Designing a minibinder against a phage NinX family protein

The target is a phage NinX family protein from Enterobacterales: MSKVTMKVAELSGSALDYAVDRAIHGERYSERLSLIRTAGDSYHPSSSWTKCGMLLEEYRFDLIADPEGENWWADKTDGTKRGHLHGTGPSPLIAICRAIASIGGDEI

The starting binder is a 66-residue minibinder: MTDDEMFTLLLSSLAAARAGRLTEDEYYAVKRALDNHPADTEEEEHKMEVIFGMVKDAYREAKRRQ

Modelled complex:
Amino acid sequence: MSKVTMKVAELSGSALDYAVDRAIHGERYSERLSLIRTAGDSYHPSSSWTKCGMLLEEYRFDLIADPEGENWWADKTDGTKRGHLHGTGPSPLIAICRAIASIGGDEI
Amino acid sequence: MTDDEMFTLLLSSLAAARAGRLTEDEYYAVKRALDNHPADTEEEEHKMEVIFGMVKDAYREAKRRQ
């Protein structure tokens, strides 16, 4: 039953944390996701500045607060060869995590 | 258990968790069922894991409100 489709841009909480962990491992590791469920329990970058700060340092996102609302944008726009990543959310953590999770595509 | 049955379990558990009706025993039973489920494809496995993340969030939120 593969008709279930979820947009990365709408994920939050543990679902988003899983998508980030998958994107990072899929980019660097081809076969092992054995730590994902454990990392999902203890790896919560969408709600932890400690964990998300490591991602911010690695990816070097620009963070922009929406002047007209509560949303944040995370953009990787420094002209590197890694391409463009973009995420939005009600916190900088969620915006960053959505940008990274989108490496695996805009939908799951 | 088939992928369709696993999706049904996950989605019904999500609804129950959002309604505050998912018990702790049921939550861990869903987690165990998913942990032991050989999904047909990696794509299906990822969808199941994302939905389970939603179940976890809903379960924790309902528990926090109690």

Every structure and binding effect described here is predicted by computation, not measured.

1. What does F7Y/K47S, in binder helices 1 and 3, do to the starting design? Result: Predicted binding is weaker. Neither the start nor the mutant has a reliably placed binding mode, so contacts cannot explain the difference. The start remains the running best.

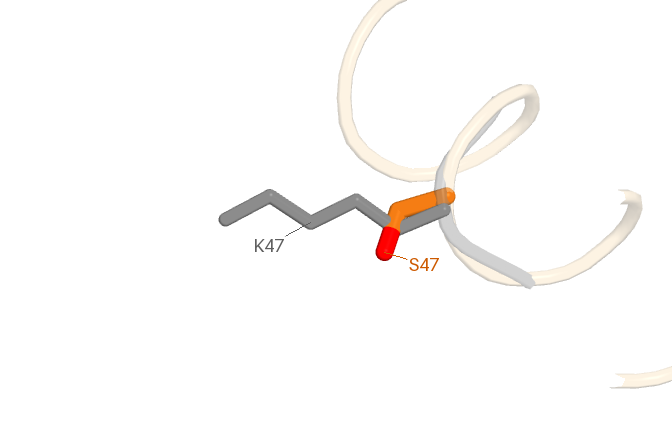
K47S, with no target residue near enough to draw; close-ups show old side chains in gray, new ones in orange and target residues in blue. Here and below, any dashes link polar atoms that lie close in one sampled model; some don't hold up in repeat predictions, and the text doesn't count them.

2. How does K47T/R60N, which removes two positive charges from helix 3, compare with the start? Result: The modelled interaction is essentially unchanged. The binder's placement is still uncertain, and neither mutation is kept.

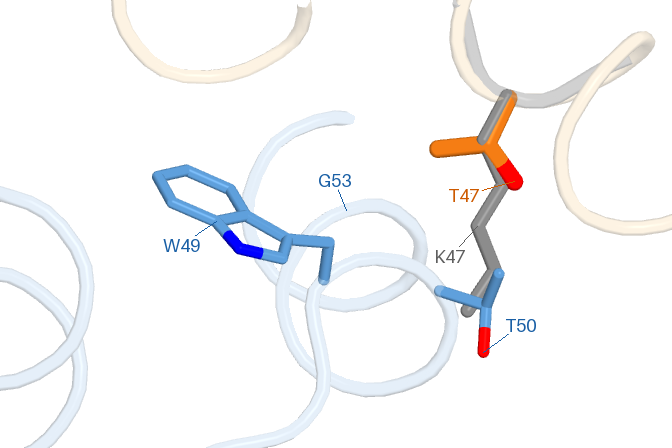
K47T, drawn with target W49, T50 and G53.

3. What follows from E43K/H46Y, early in helix 3? Result: The pair is predicted to improve binding. The binder now docks in a defined way, with Y46 against target A19, R22 and I108, while K43 finds no consistent partner. The tyrosine ring plausibly suits these nonpolar groups and the arginine's long stem, but the charge reversal at 43 may also contribute. This mutant becomes the running best.

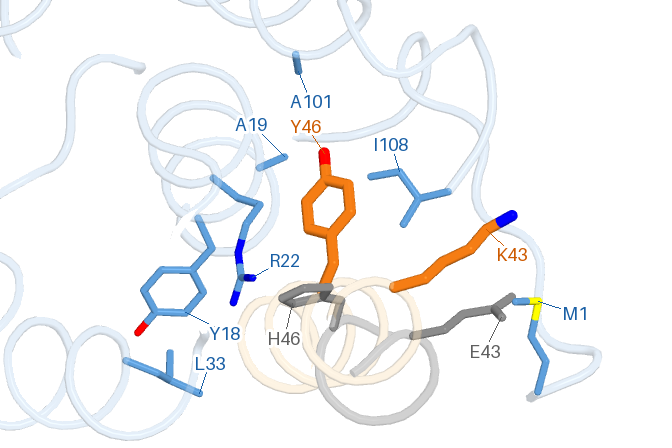
E43K/H46Y, with target residues including Y18, A19, R22 and I108.

4. What happens when Y46A removes that ring? Result: Predicted binding stays about level. A46 touches target Y29 instead of the tyrosine's partners. Binder V50 trades target L11 for Y18, binder M54 gains target A15, and binder E49 loses its salt bridge to target R22. The interface seems to compensate by shifting, so the ring is not essential at this stage. The running best keeps Y46.

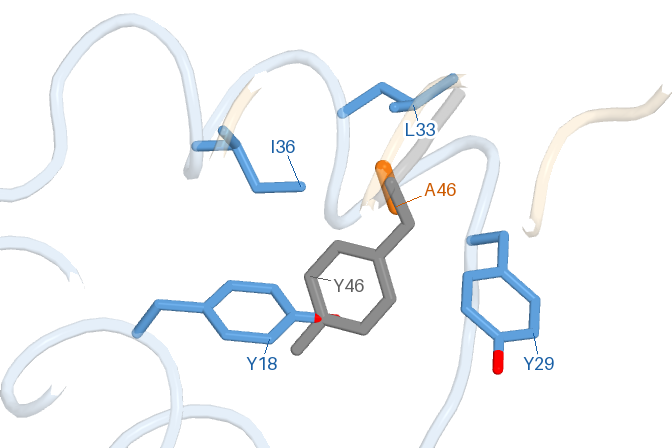
Y46A, with target Y18, Y29, L33 and I36.

5. How does E45Y/V50L, enlarging two helix 3 side chains, fare? Result: The calculation strongly disfavors it, and the binder's placement becomes unreliable. In the running best, E45 forms a salt bridge with target R22, lies against R28 and Y29, and hydrogen-bonds to the Y29 backbone. V50 nestles among target M6, L11, A19 and I108. Losing the charge or crowding that hydrophobic patch could each be responsible. Both mutations are dropped.

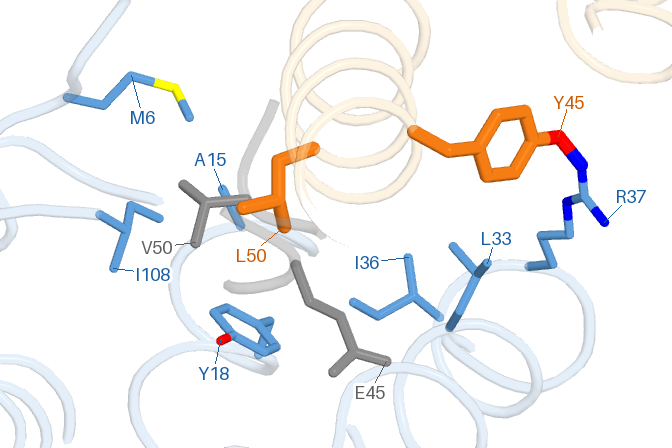
E45Y/V50L, with target residues including M6, A15, L33, R37 and I108.

6. What is the effect of K47M/K56G, replacing two helix 3 lysines? Result: The modelled interaction gets much weaker, with no dependable docking. K47 had hydrogen-bonded to the backbone of target S2 and V4 while resting on M6 and I108. K56 had touched target S14, hydrogen-bonded to Y18 and formed a salt bridge with D41. Neither replacement side chain can make those polar bonds, and glycine may also loosen the helix. The running best keeps both lysines.

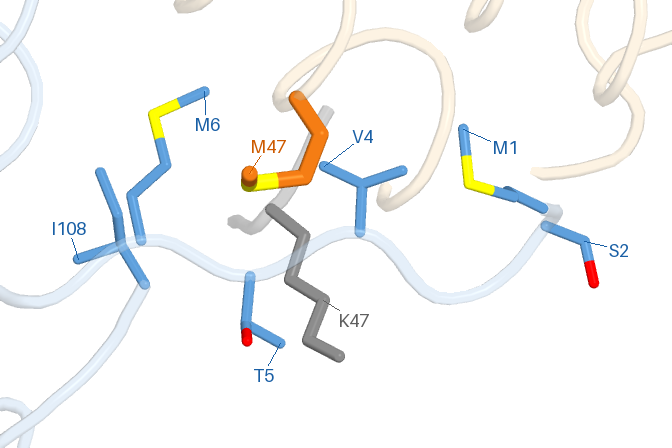
K47M, with target residues including S2, V4, M6 and I108.

7. What about M48K/K56F, also in helix 3? Result: This pair is predicted to destabilize the complex greatly, leaving its arrangement uncertain. M48 had no lasting target contact, whereas phenylalanine at 56 cannot reproduce the lysine's bonds to target Y18 and D41. That makes K56F the more obvious suspect, although M48K could disturb the binder's own fold. Neither is kept.

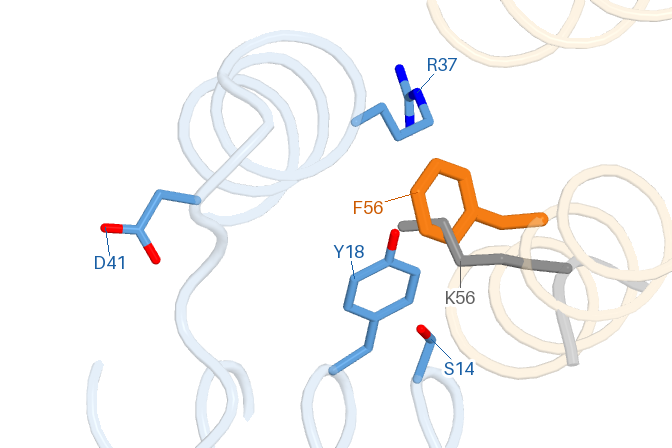
K56F, with target S14, Y18, R37 and D41.

8. How does G53K/D57Y, on successive turns of helix 3, compare? Result: Predicted binding is far weaker, and no clear binding mode survives. G53 had just grazed target S14, A15 and Y18, where a lysine may not fit. D57 had rested against target G13 and S14, hydrogen-bonding to S14 and to the backbone of S14 and A15. Aspartate suits the exposed backbone NH groups at the start of a helix, and tyrosine probably cannot replace it there. The mutant is discarded, with the two effects unseparated.

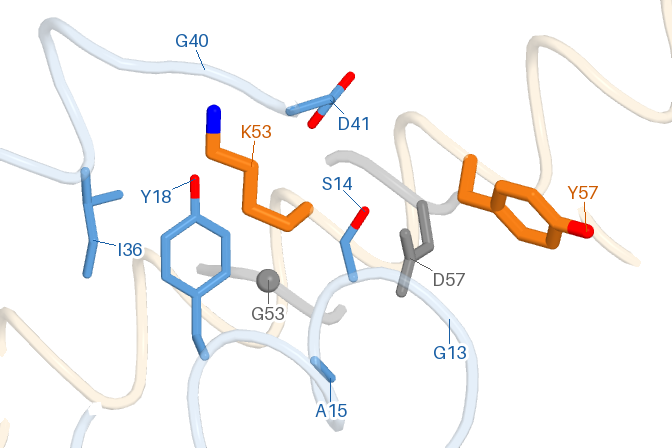
G53K/D57Y, with target residues including G13, S14, A15 and Y18.

9. What does L34I/K56E, in helices 2 and 3, do? Result: It is predicted to impair binding, though the binder stays docked. I34 only brushes target R37, against which L34 had packed. E56 hydrogen-bonds to target S14 and Y18 but lacks the salt bridge to D41. Binder E42 and R60 gain hydrogen bonds to target R22 and S14, respectively, while binder V50 loses target L11. The lost charge pairing and looser packing may outweigh the gains. The running best is unchanged.

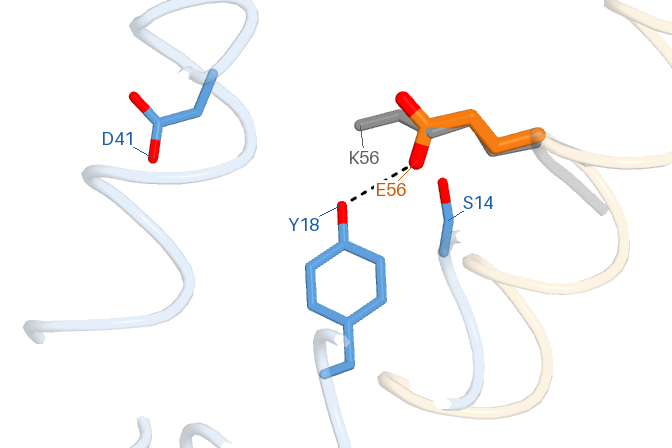
K56E, with target S14, Y18 and D41.

10. What comes of Y46S/V50L? Result: The modelled interaction weakens sharply, and the docking is no longer trustworthy. Serine removes the ring from target A19, R22 and I108, while leucine adds bulk beside target M6 and L11. Because Y46A was tolerated and mutant 5 also carried V50L, crowding at 50 is the likelier cause, though V50L is not tested alone. Both mutations are set aside.

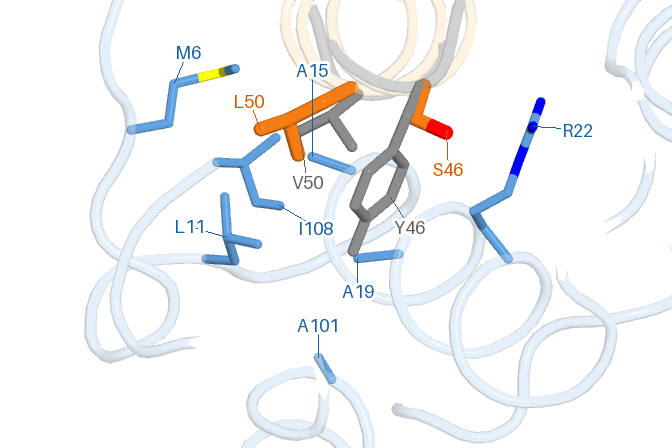
Y46S/V50L, with target residues including M6, L11, A19, R22 and I108.

11. How does E45R/Y46F, at neighboring positions in helix 3, perform? Result: The calculation strongly favors it. F46 retains target A19, R22 and I108 and adds Y18, Y29 and I36. R45 gives up the salt bridge to target R22 and lies on L33, close to the like-charged R37. Binder F7 and M54 gain target V4 and A15, respectively, while binder L11, E49 and V50 each lose a contact. The ring's broader burial may outweigh the repulsion, but neither mutation is isolated. This is the new running best.

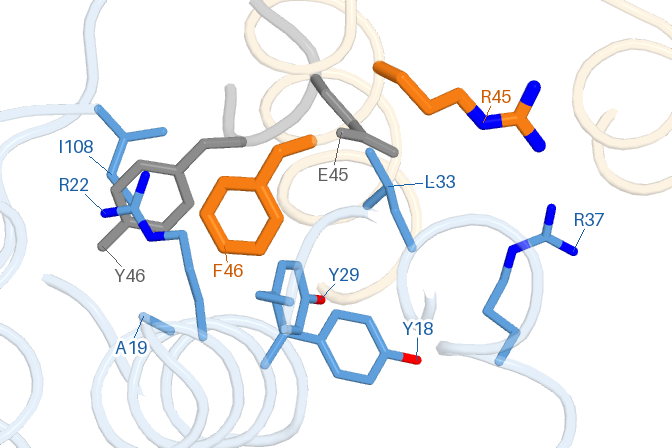
E45R/Y46F, with target residues including Y18, R22, Y29, L33 and R37.

12. What does D4M do on its own, in helix 1? Result: Predicted binding is stronger. D4 had only skimmed target M1 and S2, and the new methionine has no persistent partner, although binder E44 now meets target S2. These contacts do not readily explain the gain. D4M joins the running best.

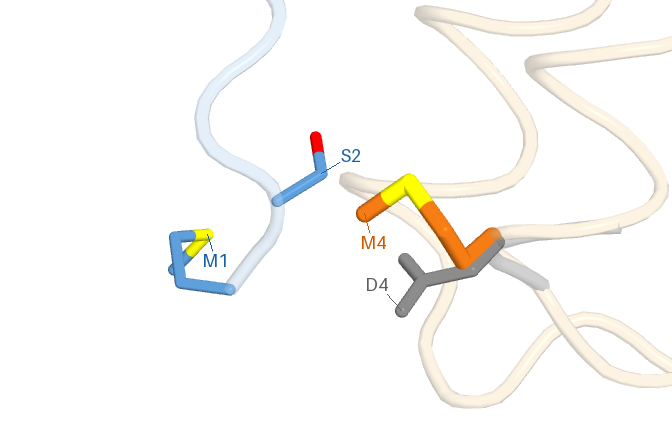
D4M, with target M1 and S2.

13. What happens with R45E/F46Y/E49F, which restores two earlier residues and adds a ring to helix 3? Result: The combination is predicted to stabilize the complex. E45 stays on target L33 and forms a salt bridge with R37, replacing a repulsion. F49 gives up the salt bridge that E49 had made to R37, but adds L33 to its packing on target I36 and R37. Y46 hydrogen-bonds to the target Y18 backbone and lies among R22, Y29, R32, L33, I36 and I108. Binder M4, K43 and V50 also gain contacts, while binder F7 and E44 lose target S2. Moving the acid to 45 plausibly frees 49 to cover hydrophobic surface, though the credit cannot be divided. All three mutations enter the running best.

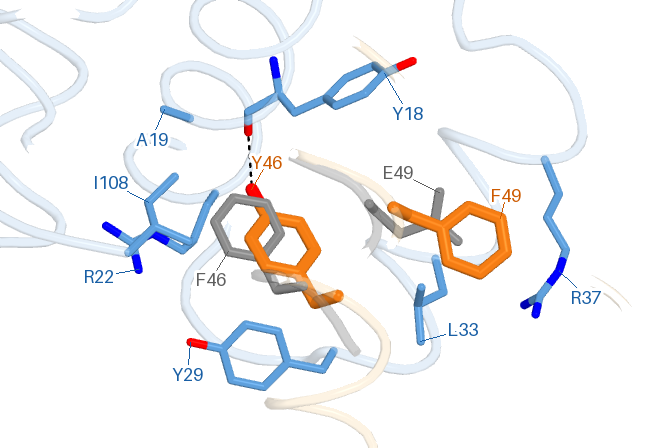
F46Y and E49F, with target residues including Y18, R22, Y29, L33 and R37.

14. How does E44D/Y46L compare? Result: The modelled interaction gets weaker. L46 keeps only target R22 and I108, losing the backbone hydrogen bond and the rest of the ring's packing. Position 44 stays marginal, grazing target M1 instead of S2. Binder E45 gains a salt bridge to target R22, but binder E42 and K43 lose target S30 and Y29, among other shifts. The ring may matter more in this arrangement than it did in mutant 4, although E44D could contribute. Neither mutation is kept.

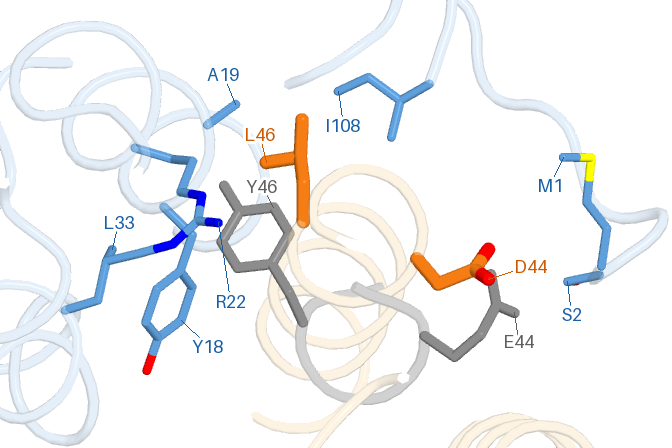
E44D/Y46L, with target residues including M1, S2, Y18, R22 and I108.

15. What is the effect of M54F alone, in helix 3? Result: It is predicted to impair binding severely, and the binder loses its defined position. M54 had fitted against target M6 and A15. A flexible methionine can adapt to this spot, whereas a rigid ring is probably too bulky. The running best retains M54.

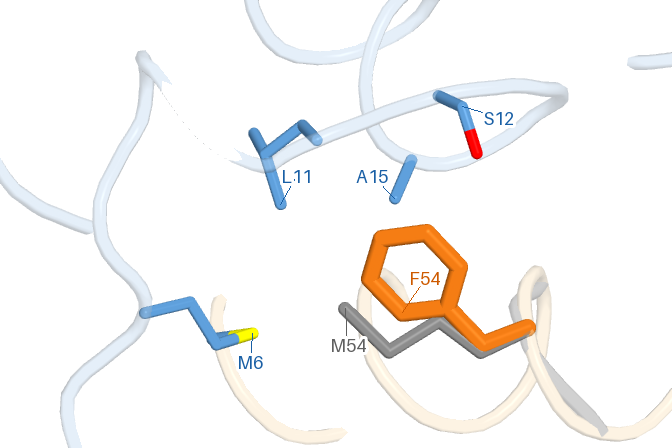
M54F, with target M6, L11, S12 and A15.

16. What does E42G do, near the start of helix 3? Result: Predicted binding is much weaker. E42 had rested on target S30, and glycine makes no lasting contact. Binder F7, K43 and E45 lose target V4, Y29 and L33, respectively, while binder L11 and K47 pick up target V4 and binder D57 picks up target G13. Glycine may fray the helix and unsettle its neighbors, since the S30 contact alone seems too small to explain the loss. E42 stays.

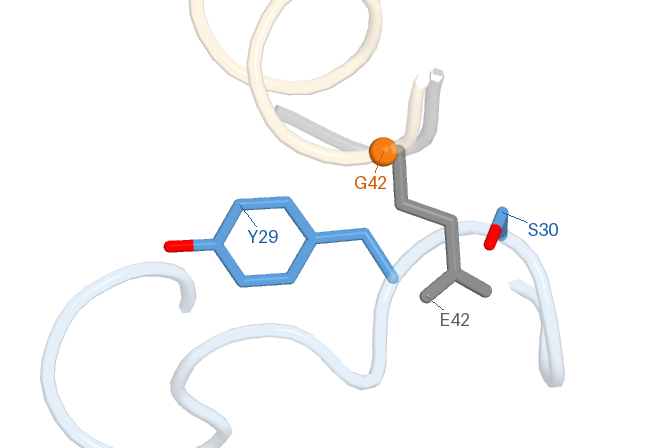
E42G, with target Y29 and S30.

The best design overall is mutant 13, which differs from the start by D4M/E43K/H46Y/E49F and has a confidently modelled interface and far stronger predicted binding: MTDMEMFTLLLSSLAAARAGRLTEDEYYAVKRALDNHPADTEKEEYKMFVIFGMVKDAYREAKRRQ

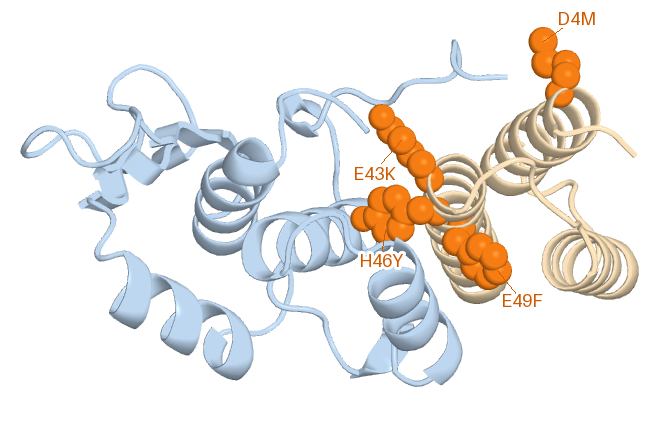
The final complex, with the target pale blue, the binder pale orange and side chains that differ from the start as orange spheres.

The predictions favor an interface carried by binder helix 3. At its center they favor an aromatic residue at 46, tyrosine or phenylalanine, among target Y18, R22, Y29, I36 and I108. Beside it, the preferred combination places F49 over target L33 and I36, with E45 paired to target R37. The patch around target M6 and A15 appears to suit moderately sized hydrophobic side chains, supplied by binder V50, I51 and M54.

Polar residues flank this core. Binder K47 hydrogen-bonds to the target V4 backbone, binder D57 to target S14, and binder K56 and R60 pair with target D41. The calculation also prefers glutamate to glycine at binder position 42, and methionine to aspartate at 4.

The clearest mutations to avoid are M54F and E42G, each strongly disfavored alone. Evidence from paired mutations also argues against extra bulk at binder positions 50 and 53, leucine at 46 in the final arrangement, and replacing K47, K56 or D57.